Q: What is the target?

A: A DUF5405 domain-containing protein from Morganellaceae, possibly just one domain of it.

Q: The target sequence is: MTLDPKDGVYISGTAFAIQRHVDEDSKAVQWRLLQINKLARCYELVCCHSDPWLLAIELTSYHVNRVKGKGIKSLDVYRQTVDVISRRCETAINALRPETLGGALNV

The starting binder, a nanobody numbered sequentially along its chain, is: EVQLQASGGGLVQAGGSLRLSCAASRSLFDFVIMGWYRQAPGKQRELVASIISDGDTDYPDSVKGRFAISRDNAENTVYLQMNSLKPEDTAVYYCNTWGDYGRDFWGQGTQVTVSS

Where is the site?

A: It spans the target's strand residues G8, Y10, I36, R41 and Y43, loop residues T2 to P5, S12 to A15 and K38, and helical R66. All structures and binding outcomes here are computed, not measured. Each variant edits the template, meaning the best binder so far.

Q: Would you expect D56I to loosen the binder's hold?

A: Yes, it is predicted to loosen. In CDR2, D56 forms a salt bridge with target R66, which isoleucine cannot do. The variant has no reliable pose, so the lost charge is only a likely cause.

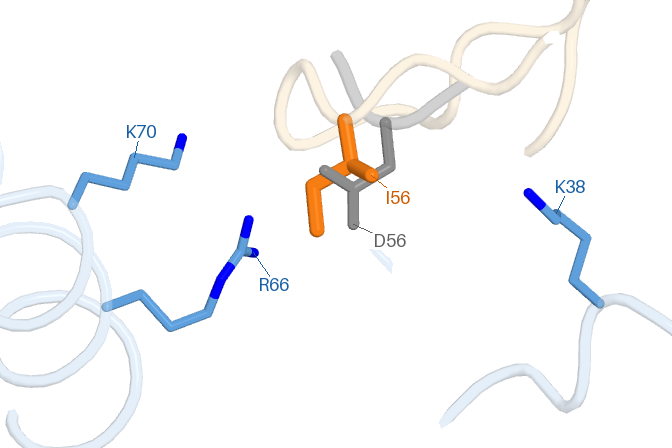
D56I near target K38, R66 and K70, with the old side chain gray, the new one orange and target residues blue. Throughout, dashed lines are the polar contacts of just the one model drawn; the text follows the consensus of the predictions, so the two can differ.

Q: Does the W98F, Y101F variant hold on more tightly?

A: Seemingly not; its modelled grip loosens. In CDR3, W98 lies against target I36, R41, C42 and Y43, and Y101 against target L3, D4 and P5. Both stay aromatic, but the variant's placement is uncertain and neither edit can be singled out.

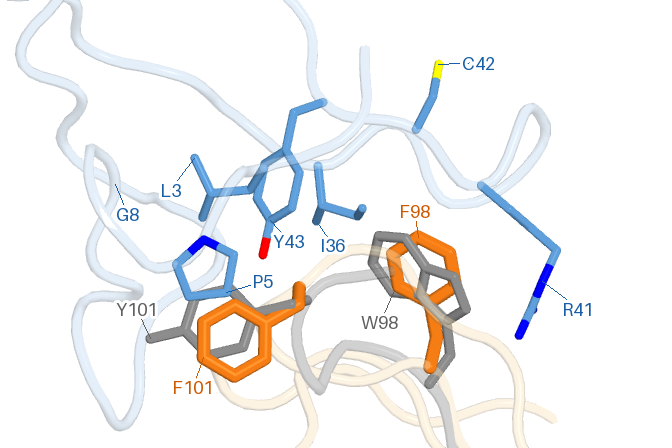
W98F and Y101F with target L3, P5, I36, R41 and Y43.

Q: What do F29G and S53M do to affinity?

A: They reduce predicted affinity. F29 in CDR1 rests on target G13, while S53 in CDR2 hydrogen-bonds to target Y10 and the T14 backbone. Glycine removes a ring and methionine replaces a small hydroxyl with bulk. Without a dependable pose, either could be responsible.

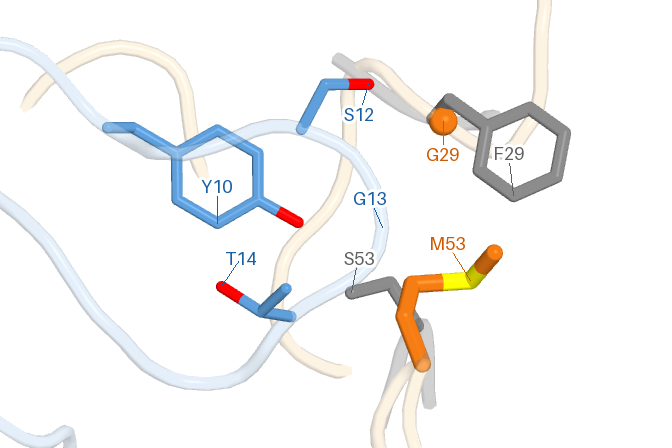
F29G and S53M with target Y10, S12, G13 and T14.

Q: Claim: the I33A, T57R variant binds better than the template. Agree?

A: Disagree; it is predicted to bind worse. I33 in CDR1 contacts target I36 and K38, and T57 in CDR2 only grazes that lysine. Lost hydrophobic packing or repulsion between arginine and lysine could explain it, but no clear pose emerges.

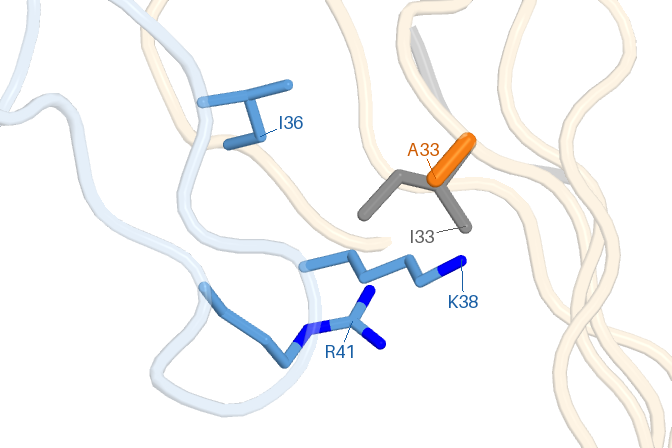
I33A with target I36, K38 and R41.

Q: Is binding enhanced by V32I with T57D?

A: No, computed binding is diminished. V32 in CDR1 nestles against target Y10 and I36, where isoleucine may be too large. Aspartate at 57 might seem to suit target K38, but no trustworthy pose shows such a pairing.

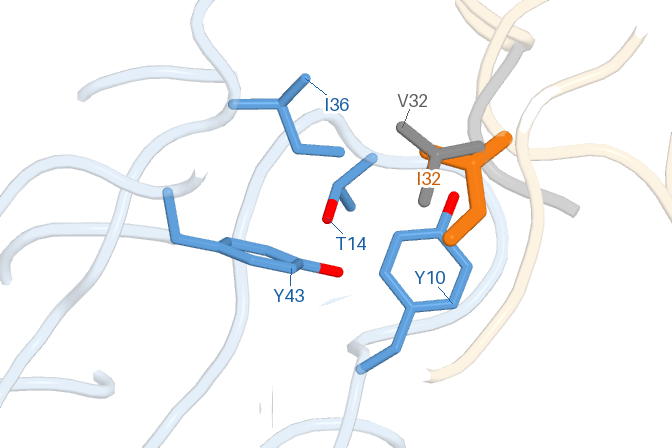
V32I with target Y10, T14, I36 and Y43.

Q: Rate D100S as a modification.

A: Beneficial, by prediction. D100 in CDR3 has no lasting target contact, whereas serine sits against target Y10 and makes a backbone hydrogen bond to target Y43. A small neutral residue probably settles beside these rings more easily than a charge that prefers water. D100S enters the template.

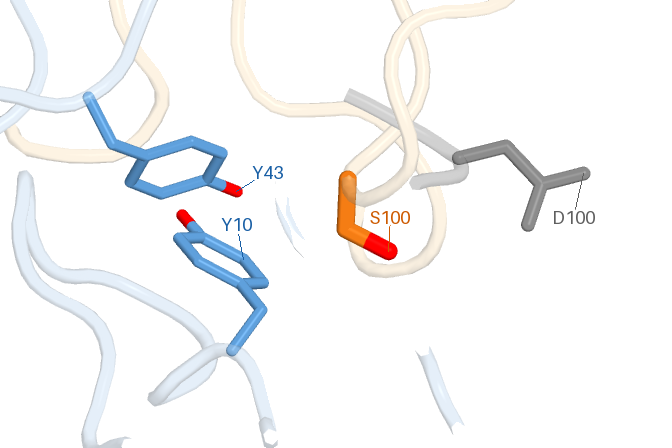
D100S with target Y10 and Y43.

Q: Would you expect S53V with N96R to loosen the hold?

A: Yes, the predicted hold is far looser. Valine cannot make S53's side-chain hydrogen bonds near target Y10 and T14. N96 in CDR3 hydrogen-bonds to target R41, so arginine there could bring like charges together. The pose is unresolved, as is each edit's share.

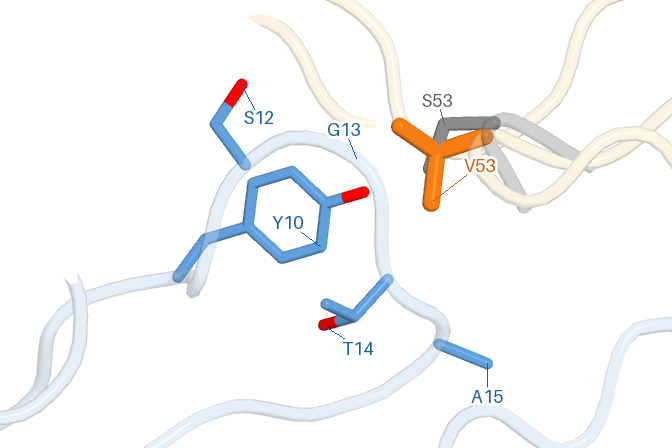
S53V, laid onto the template's pose, with target Y10, G13 and T14.

Q: Does the D54G variant hold on more tightly?

A: Seemingly not; its computed grip loosens. D54 in CDR2 contacts target T14 and holds target R66 through a salt bridge and a backbone hydrogen bond. Glycine merely brushes that area, which suggests the acid is a real anchor.

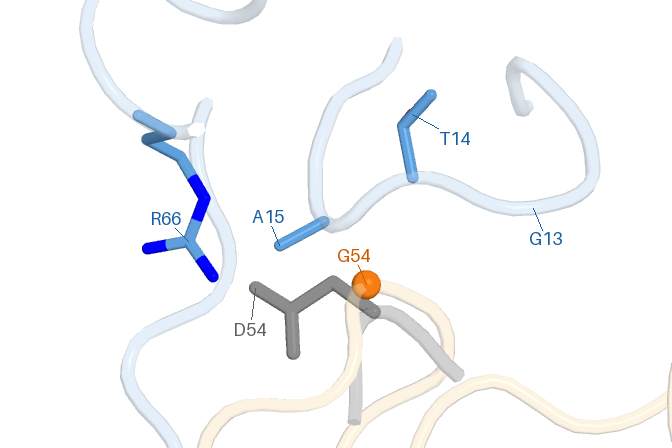
D54G with target G13, T14 and R66.

Q: What does W98F alone do to affinity?

A: It leaves predicted affinity about the same. Phenylalanine keeps the contact with target R41 but gives up I36, C42 and Y43. The binder's framework Y37 also loses its hydrogen bond to R41, and D54 its packing on target T14. These contacts seem dispensable here, but the template keeps W98.

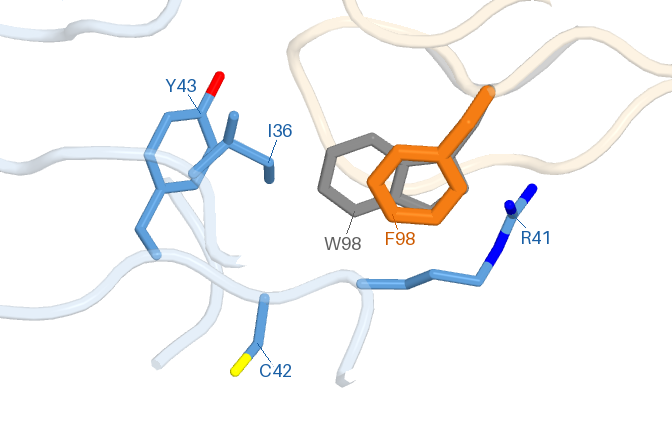
W98F with target I36, R41, C42 and Y43.

Q: Claim: the I33V, D104K variant is the better binder. Agree?

A: Disagree; it is predicted to bind far worse. Valine shortens I33, which touches target K38. Lysine reverses the charge of D104, the CDR3 residue salt-bridged to target R41. Repulsion is the natural suspect, though the edits come together and yield no credible pose.

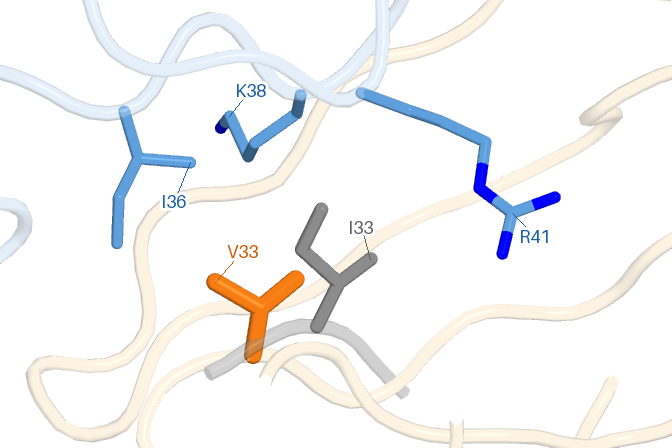
I33V with target I36, K38 and R41.

Q: Is binding enhanced by I52L with W98E?

A: No, modelled binding is greatly diminished. Leucine reshapes I52, a CDR2 contact with target K38. Glutamate puts a charge where W98 covers target I36 and its neighbours, which may be costly. No firm pose separates the effects.

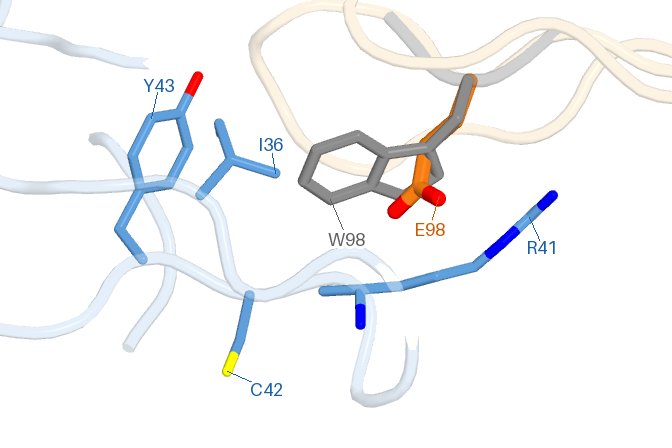
W98E, laid onto the template's pose, with target I36, R41, C42 and Y43.

Q: Rate S53G with Y101F.

A: Beneficial, according to the prediction. Glycine gives up S53's hydrogen bonds and only skims the target, while the binder's F29 gains contact with target S12. F101 loses tyrosine's hydrogen bond to the target's G8 backbone but keeps L3, D4 and P5, adding target L105 and V107, the latter with a backbone hydrogen bond. Shedding the hydroxyls may allow a closer fit, though neither edit is isolated. Both join the template.

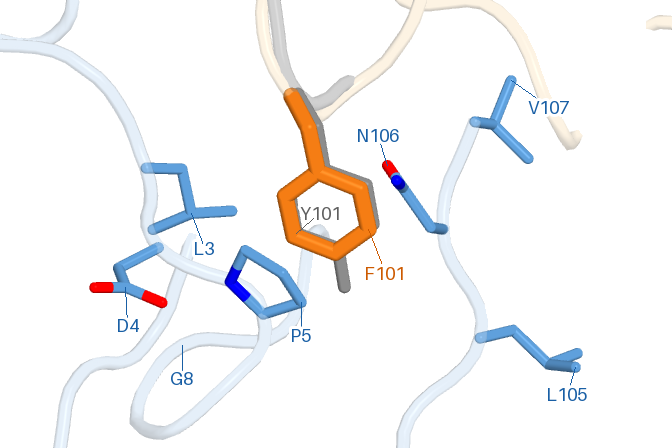
Y101F with target L3, D4, P5, G8, L105 and V107.

Q: Would you expect G102F to loosen the hold?

A: Yes, the predicted hold loosens greatly. G102 in CDR3 has no stable target contact and the variant no reliable pose, so contacts don't explain this. The loop may need glycine's flexibility or small size.

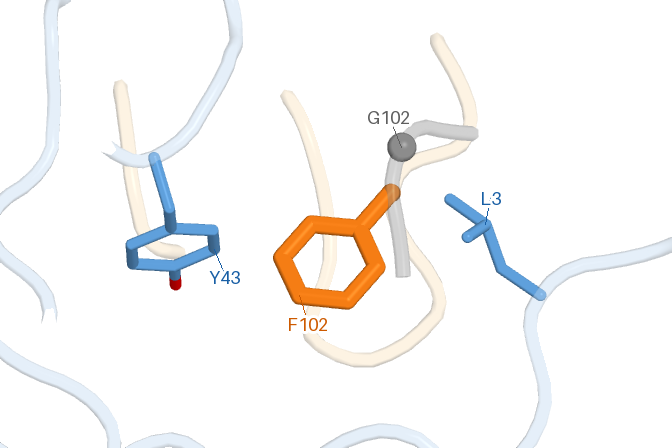
G102F with target L3 and Y43.

Q: Does the W98R variant hold on more tightly?

A: Seemingly not; its modelled grip is far looser, with no settled pose. W98 lies on target I36, R41 and Y43, so arginine probably brings an unwelcome charge beside both a hydrophobic patch and another arginine.

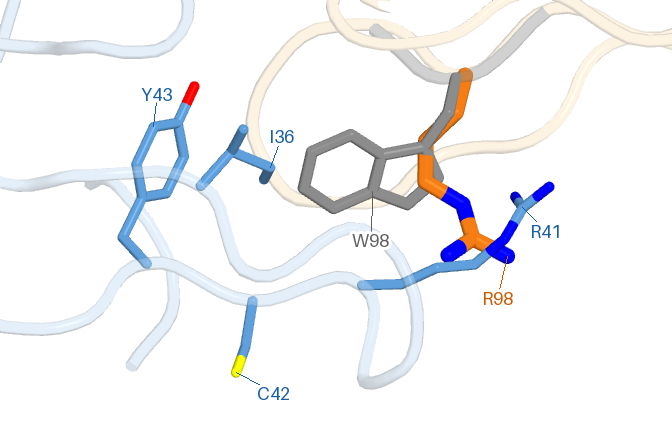
W98R, laid onto the template's pose, with target I36, R41 and Y43.

Q: What do F29D and W98L do to affinity?

A: They raise predicted affinity. D29 still touches target S12 but loses F29's backbone hydrogen bond to it and the contact with G13. L98 rests only on target R41, while the binder's I33 gains target I36 and R41. Leucine may make room for I33, but the credit belongs to the pair, and both are carried forward.

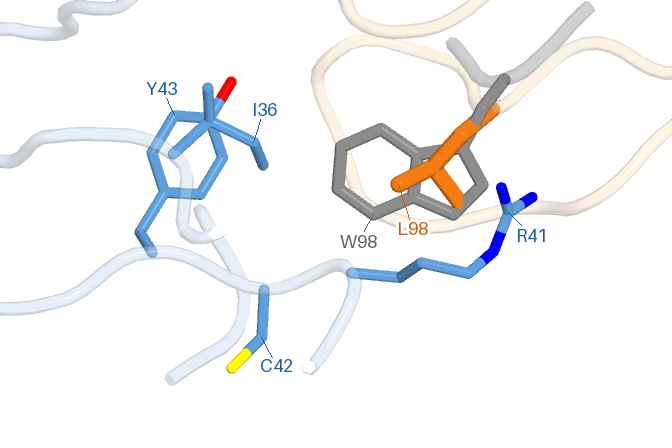
W98L with target I36, R41, C42 and Y43.

Q: Claim: the L98Y variant beats the template. Agree?

A: Disagree; it is predicted to bind worse. Tyrosine keeps target R41, adds target I36 and hydrogen-bonds to the R41 backbone. The extra contacts don't explain the decline, though the ring may compete with the binder's I33 for space.

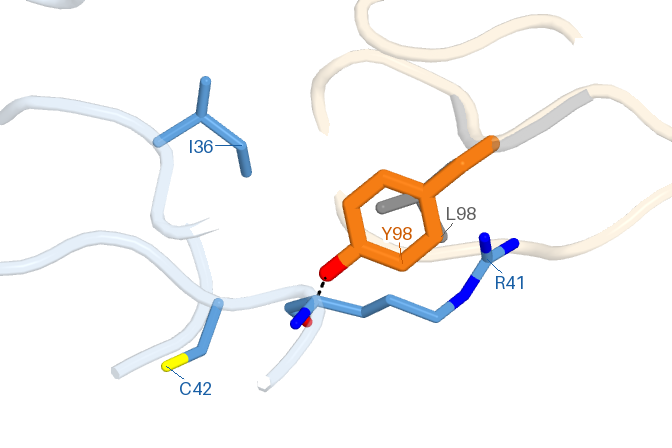
L98Y with target I36, R41 and C42.

Q: Is binding enhanced by S100W?

A: No, computed binding is sharply diminished. Tryptophan reaches target L3, V9 and Y10, but the backbone hydrogen bond to target Y43 disappears and the binder's F101 loses L3. The large ring seems to displace a better arrangement.

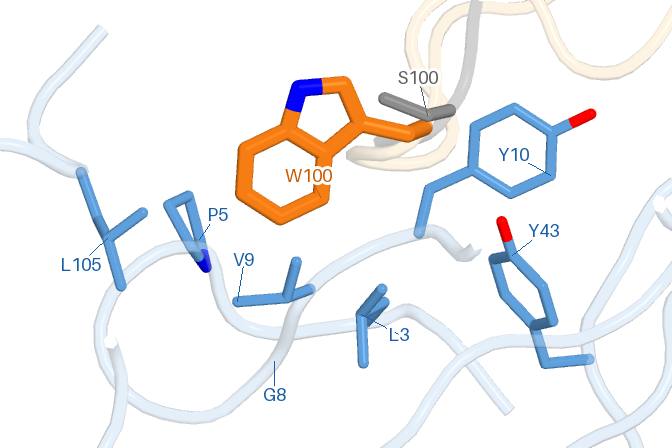
S100W with target L3, V9, Y10 and Y43.

Q: Rate L98E.

A: Very harmful, by prediction, and the pose becomes uncertain. Glutamate might be expected to pair with target R41, where leucine rests. Since arginine also fares badly at 98, the position probably needs nonpolar packing more than either charge.

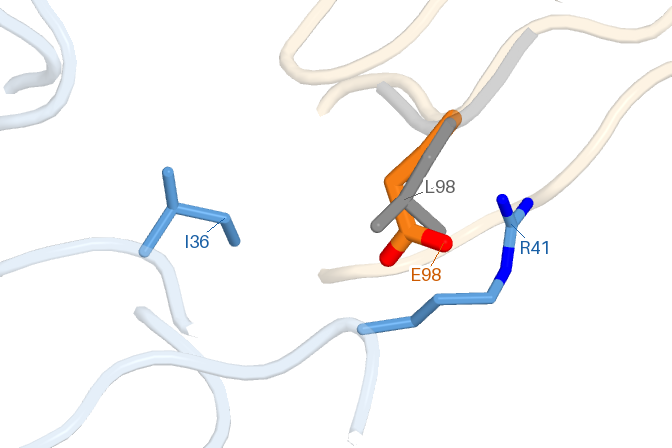
L98E, laid onto the template's pose, with target I36 and R41.

Q: Would you expect D29L with G53S to loosen the hold?

A: Yes, the predicted hold is far looser. Leucine only grazes target Y10 and S12, whereas D29 sits against S12. Serine restores the hydrogen bonds to target Y10 and the T14 backbone, yet they don't rescue the variant. Which edit costs more is unclear.

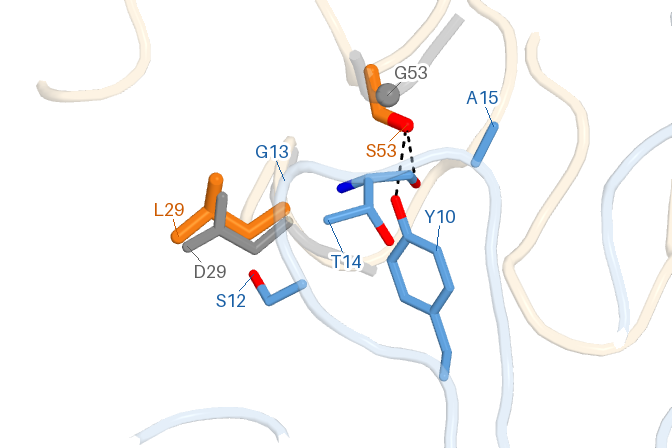
D29L and G53S with target Y10, S12, G13 and T14.

Q: Which design is best overall?

A: The one carrying F29D, S53G, W98L, D100S and Y101F. It is predicted to bind far better than the start, with a confidently modelled interface.

Its sequence is: EVQLQASGGGLVQAGGSLRLSCAASRSLDDFVIMGWYRQAPGKQRELVASIIGDGDTDYPDSVKGRFAISRDNAENTVYLQMNSLKPEDTAVYYCNTLGSFGRDFWGQGTQVTVSS

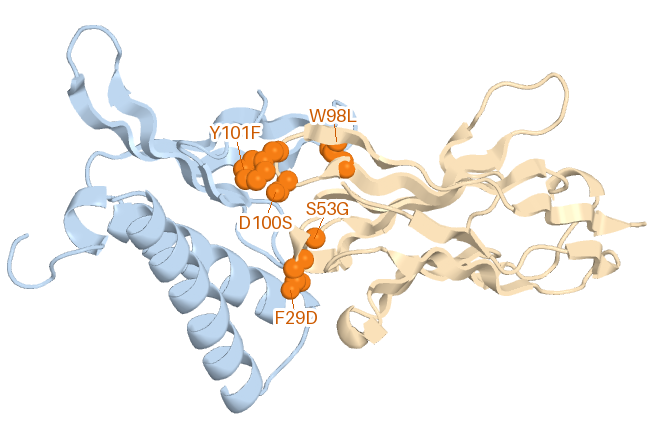
The final complex, with the target pale blue, the binder pale orange and side chains that differ from the start as orange spheres.

Q: What does this target want from a binder?

A: The predictions favor acidic and polar partners for its basic residues. The binder's D54 pairs with target R66, D56 and D58 now pair with target K38, and D104 and N96 hold target R41. Of these, only D54 and D56 are edited alone, and both losses weaken predicted binding.

They also favor moderate nonpolar packing: the binder's V32 on target Y10 and I36, I33 on I36 and R41, I52 on K38, L98 on R41, and F101 on L3 to P5. Small residues suit the binder's positions 100 and 102, with serine beside target Y10 and Y43 and glycine nearby. D29 and G53 belong to the best combination, though neither is tested alone.

The predictions argue against either charge at 98, large rings at 100 or 102, and probably positive residues facing target R41. Extra contacts or hydrogen bonds do not by themselves improve modelled binding.